# Substitutions in a minibinder against ribosomal protein uS3

The target is small ribosomal subunit protein uS3 from the TACK group.

Target sequence: MSLDRERSKIKLFIERERKKILLDEWLDEELSNAGYAGVRVVSTPREALGTRIIIYALRPGLVIGRRGAKIKELAKKIEEVFNYKDVNISVYEVEEPELNPRIMAWQIERQLLRGIRYRRVGFWALNVIMNAGAAGVEIVISGKLRTVRSAFEKFTAGTVLKSGDIAKKLVESAKRPVLTKHGIIGVKVSIMKMSLDEYLMSRSMVKESEGGESSEESR

Starting minibinder: DQFEFYRKMLEEGMKNLSREDQIKQLESLLEELYEELEDIEDDEDREEKIKKINEFIEKAKKRLKELRQ

The predicted pose of the binder on its target:
């Protein structure tokens, strides 16, 4: 493979990732009333086969609209604005919304904008997430929280792995800027849904059901 | 009521947490309660609010002492 071909592949990948990020940001704003929780863009090997977009939301009906009118309009806007071809949208309800970092960050934003004290918001969110069965939670709230001085506070419970391939698999994170009249507050929510022990046990069960297929997965 | 959060935290909100995490949460809750005490506005409910906040502070201190044994 020539160097020019490799550079073209890297450029194309970067453009796809930019497009995904812009789409995600636009959907987050456009579908906030439906409890938007994320998007997956499923590429076929050939773009001529169209683009499947999977949207996760708390209330899928608000994304779909009456007789599917809203989801059809959404698909058309996505094609026109982001230059995706032949968009087909599927909408799924979020399972376990209290374990979804994006939804919990959005809930934290709402509480902060209502003027609720940041420690109360942090404790509330921490308890909601842990009571839903998370193995660990880390919530970081930073910015001008109480006075003109910047502050930084973590709310932690359980275990959240910080790095490594297993952390990338088990820990989901979301960041959300909150624009207040006093400035910007940063919110970061990191959730570890299952413990390392539970993950290793579930992998053992999956290997048995797959008929003992050899795996290159890390241990 | 505006103090329902503190009641839930002290009575219900920590039962699924480890002892160490309960200690951390109680220590941070005490900081919040002291800050709320400092920020109390001088309105007609001031004395009642101070009394309630002090009750929560004492409950949190008692709970924290029990956990640290």
């Amino acid at each position: 493979m020539s160097l020019d071909r490799e550079r073209s592949k890297i450029k194309l990948f970067i453009e796809r990732e930019r497009k995904k990020i812009l789409l995600d940001e636009w959907l987050d704003e456009e579908l906030s009333n439906a409890g938007y929780a994320g998007v997956r863009v499923v590429s076929t090997p050939r773009e001529a086969l169209g683009t499947r977009i999977i949207i996760y939301a708390l209330r899928p009906g608000l994304v779909i609209g009456r007789r599917g009118a809203k989801i059809k309009e959404l698909a058309k806007k996505i094609e026109e604005v982001f230059n995706y071809k032949d968009v087909n949208i599927s909408v799924y309800e979020v399972e376990e919304p209290e374990l979804n970092p994006r939804i919990m960050a959005w809930q934290i934003e709402r509480q902060l904008l209502r003027g609720i004290r940041y420690r109360r918001v942090g404790f509330w969110a921490l308890n909601v997430i842990m009571n839903a069965g998370a193995a660990g939670v880390e919530i970081v709230i930073s910015g001008k929280l109480r006075t003109v001085r910047s502050a930084f506070e973590k709310f932690t419970a359980g275990t959240v792995l910080k790095s490594g391939d297993i952390a990338k698999k088990l820990v989901e994170s979301a960041k959300r800027p909150v624009l207040t009249k006093h400035g910007i507050i940063g919110v970061k929510v990191s959730i570890m849904k299952m413990s390392l022990d539970e993950y290793l046990m579930s992998r053992s069960m999956v290997k048995e059901s797959e008929g003992g297929e050899s795996s290159e997965e890390s241990r | 009521d505006q103090f329902e959060f503190y009641r839930k935290m002290l009575e219900e909100g920590m039962k699924n947490l480890s002892r160490e995490d309960q200690i951390k949460q109680l220590e941070s809750l005490l900081e919040e309660l002291y800050e709320e005490l400092e920020d109390i506005e001088d309105d007609e409910d001031r004395e009642e609010k101070i009394k309630k906040i002090n009750e929560f502070i004492e409950k949190a201190k008692k709970r924290l002492k029990e956990l640290r044994q």

All structures here are computed rather than measured, so every effect on binding is a prediction.

## Phenylalanine 5 to tryptophan

The first candidate enlarges Phe5, in the binder's first helix. The starting design, our initial template, has no reliable docking position from which to read contacts. The modelled interaction stays about the same. Placement remains uncertain with tryptophan, and Phe5 is kept.

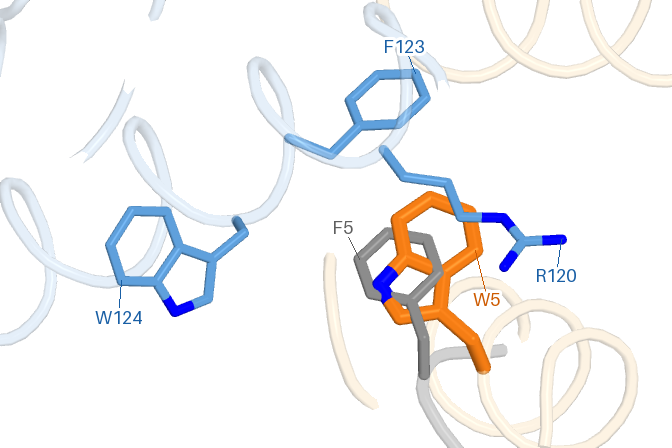
Phenylalanine 5 (gray) to tryptophan (orange), with target residues Arg120, Phe123 and Trp124 in blue. Dashes in these pictures mark polar contacts in a single prediction; the text follows the consensus of the predictions, so the two can differ.

## Phenylalanine 5 to tyrosine, glutamate 35 to tryptophan

This candidate adds a hydroxyl to binder Phe5 and replaces Glu35, in the second helix, with a bulky aromatic. Neither original residue has dependable contacts. The modelled interaction gets weaker, and both substitutions are dropped. With the binder still unplaced, contacts cannot explain why.

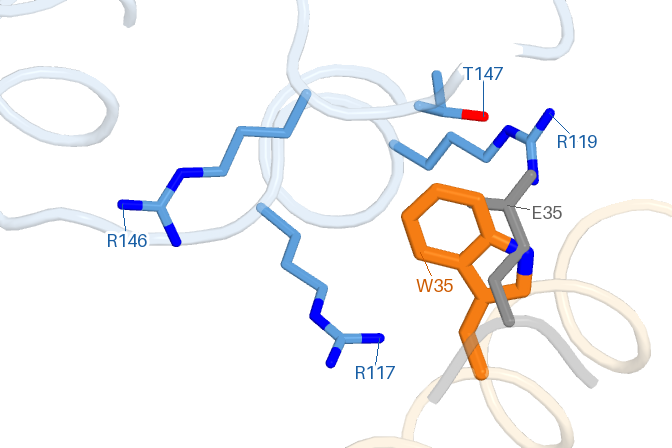
Glutamate 35 to tryptophan, with target Arg117, Arg119, Arg146 and Thr147.

## Lysine 24 to isoleucine

Lys24, a second-helix residue with no established partner yet, becomes a branched hydrocarbon. Little changes in the modelled interaction. The docking stays unresolved, and the template keeps its lysine.

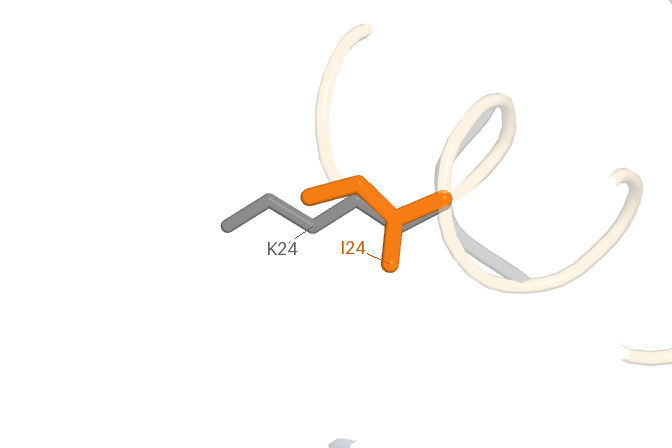
Lysine 24 to isoleucine, with the old binder overlaid on the new pose and no target residue near enough to draw.

## Leucine 17 to phenylalanine

Leu17 lies in the loop between the binder's first two helices, its contacts likewise unknown. With phenylalanine there, the modelled interaction gets stronger, and this candidate becomes the template.

The binder now has a credible position, with Phe17 nestled against target Leu126, Asn127, Met130 and Ala157. The broader ring probably fills this largely nonpolar patch better than leucine, anchoring the loop.

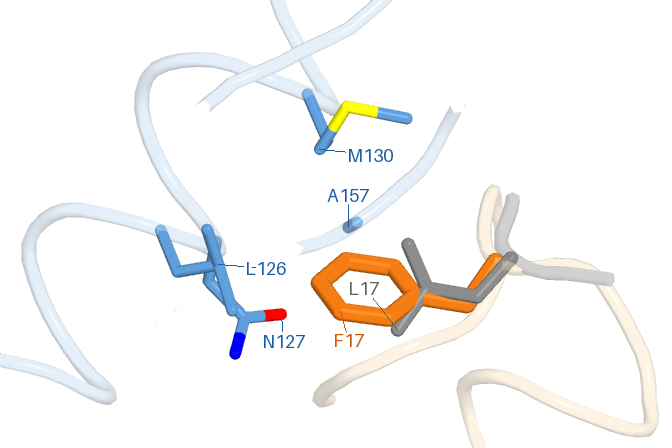
Leucine 17 to phenylalanine, with target Leu126, Asn127, Met130 and Ala157.

## Asparagine 16 to tyrosine, aspartate 21 to glutamate

In the binder's loop, Asn16 hydrogen-bonds to target Asn131. Asp21, in its second helix, rests on target Ala157 and hydrogen-bonds to the backbone of Gly158. Replacing both makes the modelled interaction far weaker, so neither substitution is kept.

The binder's position becomes uncertain again. These hydrogen bonds may need short side chains, though either substitution could be responsible.

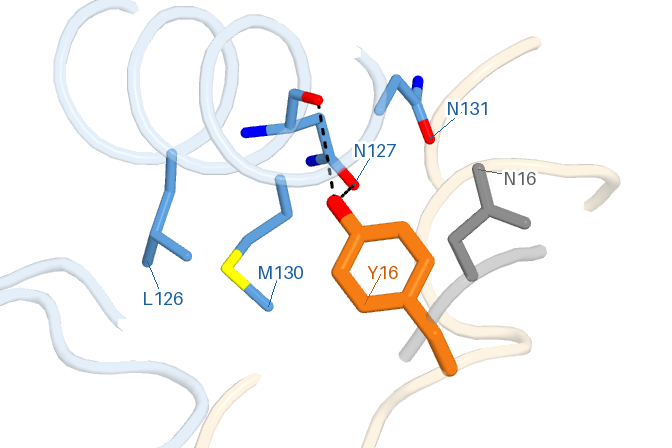
Asparagine 16 to tyrosine, with target Leu126, Asn127, Met130 and Asn131.

## Phenylalanine 5 to tryptophan, alongside Phe17

This substitution returns on a template where Phe5 lies against target Arg120, Phe123 and Trp124. The modelled interaction weakens, and Phe5 stays.

Tryptophan still meets Arg120 and Phe123 but loses Trp124, suggesting that the larger ring fits less well. A substitution that seems neutral in an unplaced binder can matter once there is a fit to disturb.

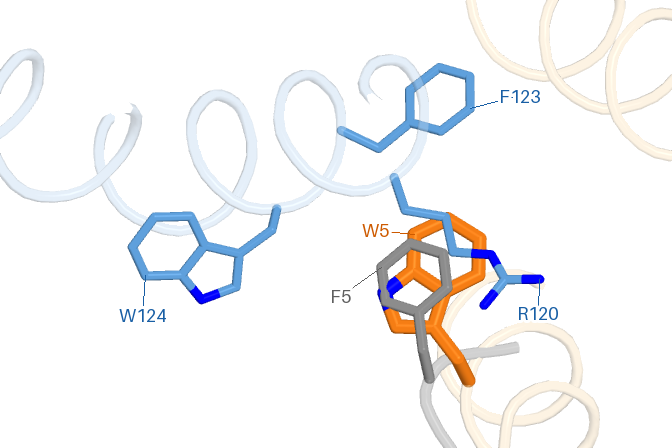
Phenylalanine 5 to tryptophan, with target Arg120, Phe123 and Trp124.

## Tyrosine 6 to tryptophan

Next along the binder's first helix, Tyr6 leans on target Arg120. Tryptophan here gives a much weaker modelled interaction and is discarded. No reliable docking remains. Aromatic rings often pair well with arginine, but this one may be too large for the space.

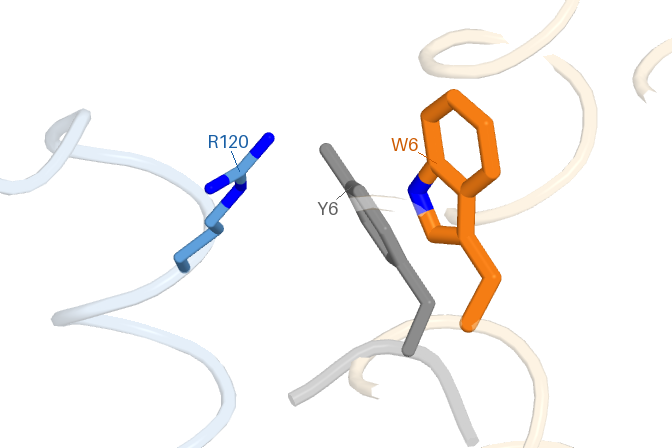
Tyrosine 6 to tryptophan, with target Arg120.

## Methionine 9 to lysine, glutamate 32 to tryptophan

Met9, in the binder's first helix, touches target Phe123 and Asn127. Glu32, in its second, lies against target Arg117 and Arg119, forming a salt bridge with the former. The modelled interaction becomes far weaker, and the template stands.

The candidate has no settled position. Putting a charge beside Phe123 and removing an acid from the arginines could each be costly, but their effects cannot be separated here.

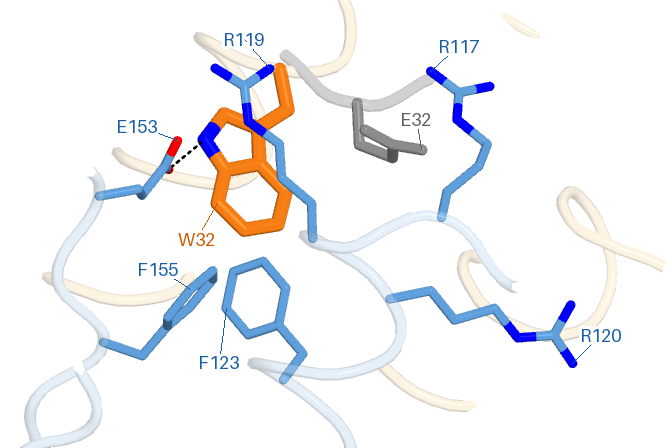
Glutamate 32 to tryptophan, with target Arg117, Arg119, Arg120, Phe123, Glu153 and Phe155.

## Methionine 9 to serine, aspartate 39 to tryptophan

Binder Met9, against target Phe123 and Asn127, now shrinks. Meanwhile, tryptophan replaces the second helix's Asp39, which forms salt bridges with target Arg117 and Arg146. Together they weaken the modelled interaction sharply and are set aside.

The docking is again unclear. Lost nonpolar packing, lost charge pairing or added bulk could each contribute.

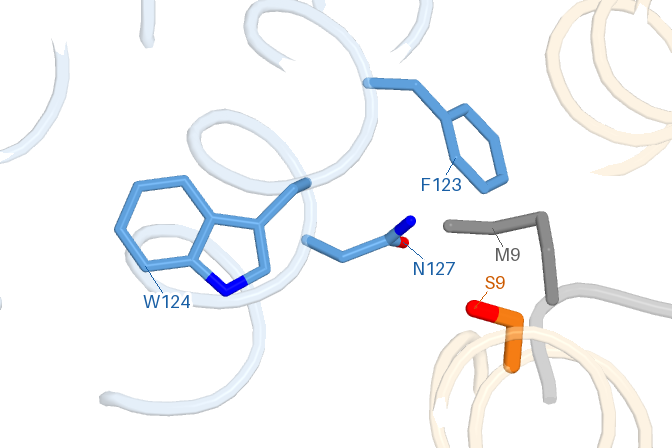
Methionine 9 to serine, with target Phe123, Trp124 and Asn127.

## Aspartate 39 to asparagine

Here binder Asp39, the partner of target Arg117 and Arg146, becomes a neutral amide of similar shape. The result is a weaker modelled interaction, so aspartate is retained.

Asn39 finds no lasting contact. Elsewhere, binder Met14 and Gln25 lose hydrogen bonds to target Asn127 and Thr156, and binder Ser28 leaves target Phe123. The charge apparently helps hold the wider interface in place.

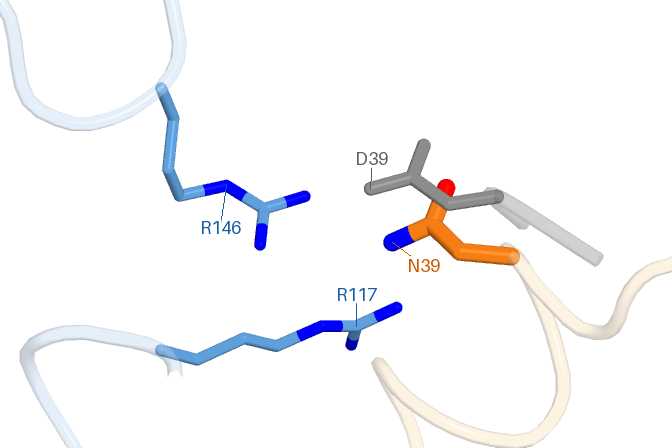
Aspartate 39 to asparagine, with target Arg117 and Arg146.

## Phenylalanine 17 to tyrosine

This candidate adds a hydroxyl to the binder's loop ring, which sits against target Leu126, Asn127, Met130 and Ala157. The modelled interaction loses strength, and Phe17 remains.

With tyrosine, the binder cannot be placed reliably. The mostly nonpolar patch may offer the hydroxyl too little room or no suitable hydrogen bond.

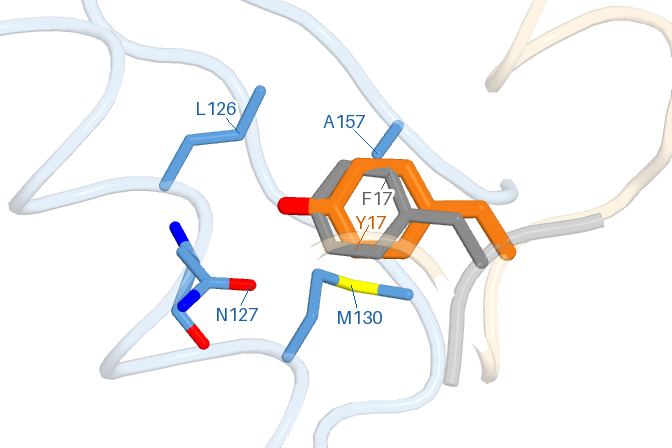
Phenylalanine 17 to tyrosine, with target Leu126, Asn127, Met130 and Ala157.

## Methionine 9 to tyrosine

Binder Met9 changes alone this time, swapping the flexible chain beside target Phe123 and Asn127 for a ring. The modelled interaction gets far stronger, and Tyr9 joins Phe17 in the template.

Tyrosine touches the same residues, so the gain may come from a broader, more rigid packing surface. Other binder contacts shift too: Glu32 reaches target Phe123, while Gln25 leaves target Leu126 and Glu35 loses its salt bridge to target Arg117.

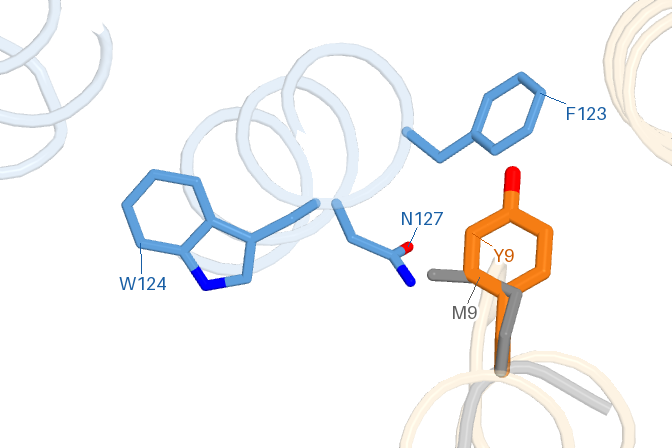
Methionine 9 to tyrosine, with target Phe123, Trp124 and Asn127.

## Glutamate 36 to glutamine

Glu36, in the binder's second helix, rests against target Arg117 and forms salt bridges with it and Arg120. Neutralizing it leaves the modelled interaction much weaker, and the template is unchanged.

Glutamine still touches Arg117, but the salt bridges are gone, pointing to charge as the key property. The binder's loop also loosens: Met14 and Asn16 lose hydrogen bonds to target Asn127 and Met130, and Phe17 parts from target Leu126.

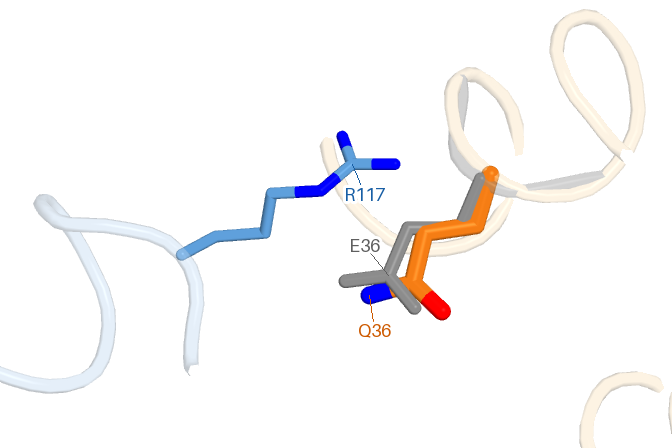
Glutamate 36 to glutamine beside target Arg117, with the old binder overlaid on the new pose.

## Glutamate 35 to serine

Neighbouring binder residue Glu35 forms salt bridges with target Arg119 and Arg146. With serine, the modelled interaction is about as strong as before, and the template keeps glutamate.

Ser35 hydrogen-bonds to target Arg117 and Arg146, which may compensate for the missing charge. Salt bridges, it seems, are not all equally valuable.

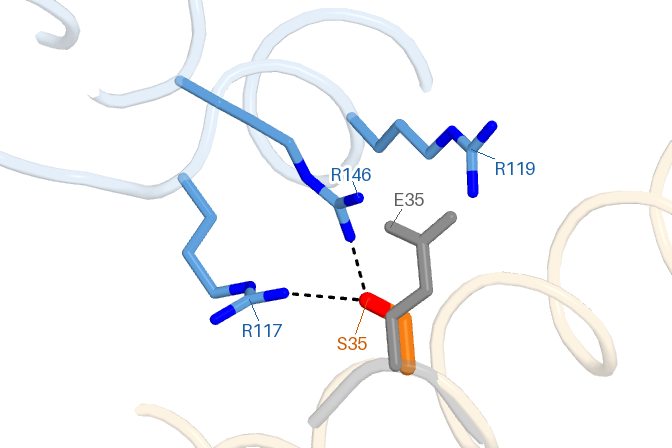
Glutamate 35 to serine, with target Arg117, Arg119 and Arg146.

## Serine 28 to valine

Ser28 is a small residue in the binder's second helix, tucked against target Phe123. Valine weakens the modelled interaction greatly and is not adopted.

It also touches Phe123, so the contacts alone do not explain the drop. One possibility is that its branched side chain crowds a close approach between the proteins.

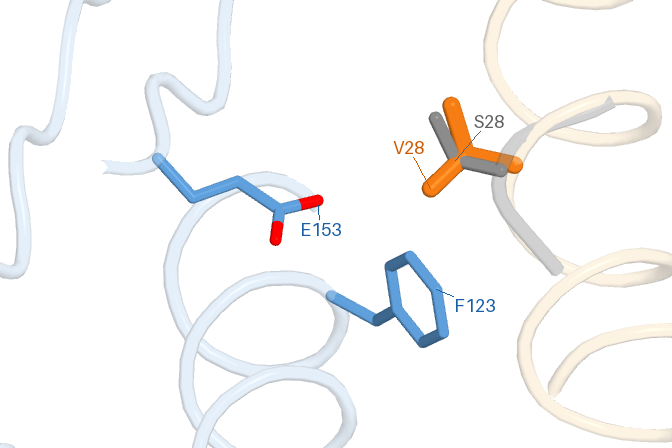
Serine 28 to valine, with target Phe123 and Glu153.

## Glutamine 25 to asparagine, glutamate 31 to isoleucine

Both positions lie in the binder's second helix, where Gln25 hydrogen-bonds to the backbone of target Thr156 and Glu31 forms a salt bridge with target Arg119. The modelled interaction strengthens, and both substitutions enter the template.

Asn25 keeps the backbone bond, while Ile31 only grazes Arg119. Binder Asn16 gains a hydrogen bond to target Asn131, Glu32 settles against target Arg117, and Glu38 forms a salt bridge with target Arg146. The binder may be seated slightly better, though neither substitution can be credited alone.

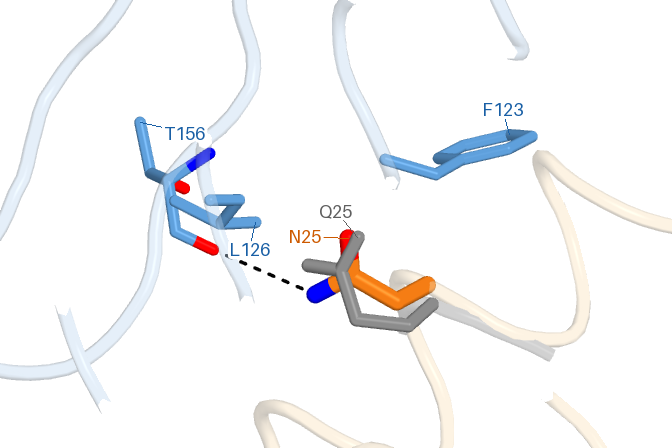
Glutamine 25 to asparagine, with target Phe123, Leu126 and Thr156.

## Glutamate 32 to phenylalanine

Binder Glu32 now lies against target Arg117, Arg119 and Phe123, with salt bridges to both arginines. A much weaker modelled interaction follows its replacement, so glutamate stays.

The candidate has no dependable docking position. Whatever a ring might gain beside Phe123, it probably cannot replace the charge pairing, a reading consistent with the earlier candidate containing Trp32.

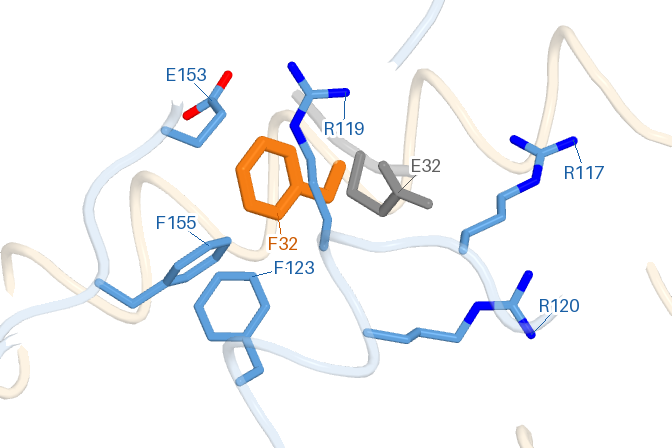
Glutamate 32 to phenylalanine, with target Arg117, Arg119, Arg120, Phe123, Glu153 and Phe155.

## The resulting design

The best design combines leucine 17 to phenylalanine, methionine 9 to tyrosine, glutamine 25 to asparagine and glutamate 31 to isoleucine. Its modelled interaction is far stronger than the starting design's, and its interface is predicted with confidence.

Final sequence: DQFEFYRKYLEEGMKNFSREDQIKNLESLLIELYEELEDIEDDEDREEKIKKINEFIEKAKKRLKELRQ

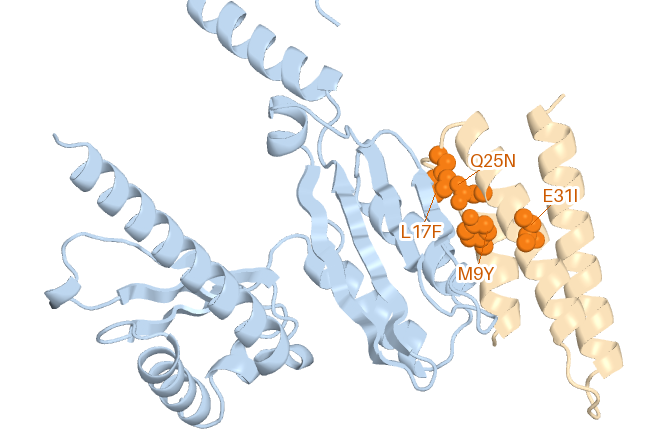
The final complex, with the target pale blue, the binder pale orange and the substituted side chains as orange spheres.

## What this target wants from a binder

The predictions favor well-fitted aromatic rings along the target's helix. Binder Phe17 covers the patch around target Leu126, Met130 and Ala157, and Tyr9 meets target Phe123 and Asn127. Binder Phe5 and Tyr6 both rest on target Arg120, with Phe5 also reaching Phe123 and Trp124.

They also favor acids at binder positions 32, 36 and 39, facing the cluster of target Arg117, Arg119, Arg120 and Arg146. Other binder acids look less essential: position 35 accepts serine, and position 31 accepts isoleucine alongside Asn25. Short polar residues at binder positions 16, 21 and 25 supply hydrogen bonds to target Asn131 and the backbones of Gly158 and Thr156, although none is tested alone.

In the binder, the models argue against tryptophan at 5 or 6, a hydroxyl on the ring at 17, valine in place of the small Ser28, an aromatic at 32, and even closely matched neutral amides at 36 or 39.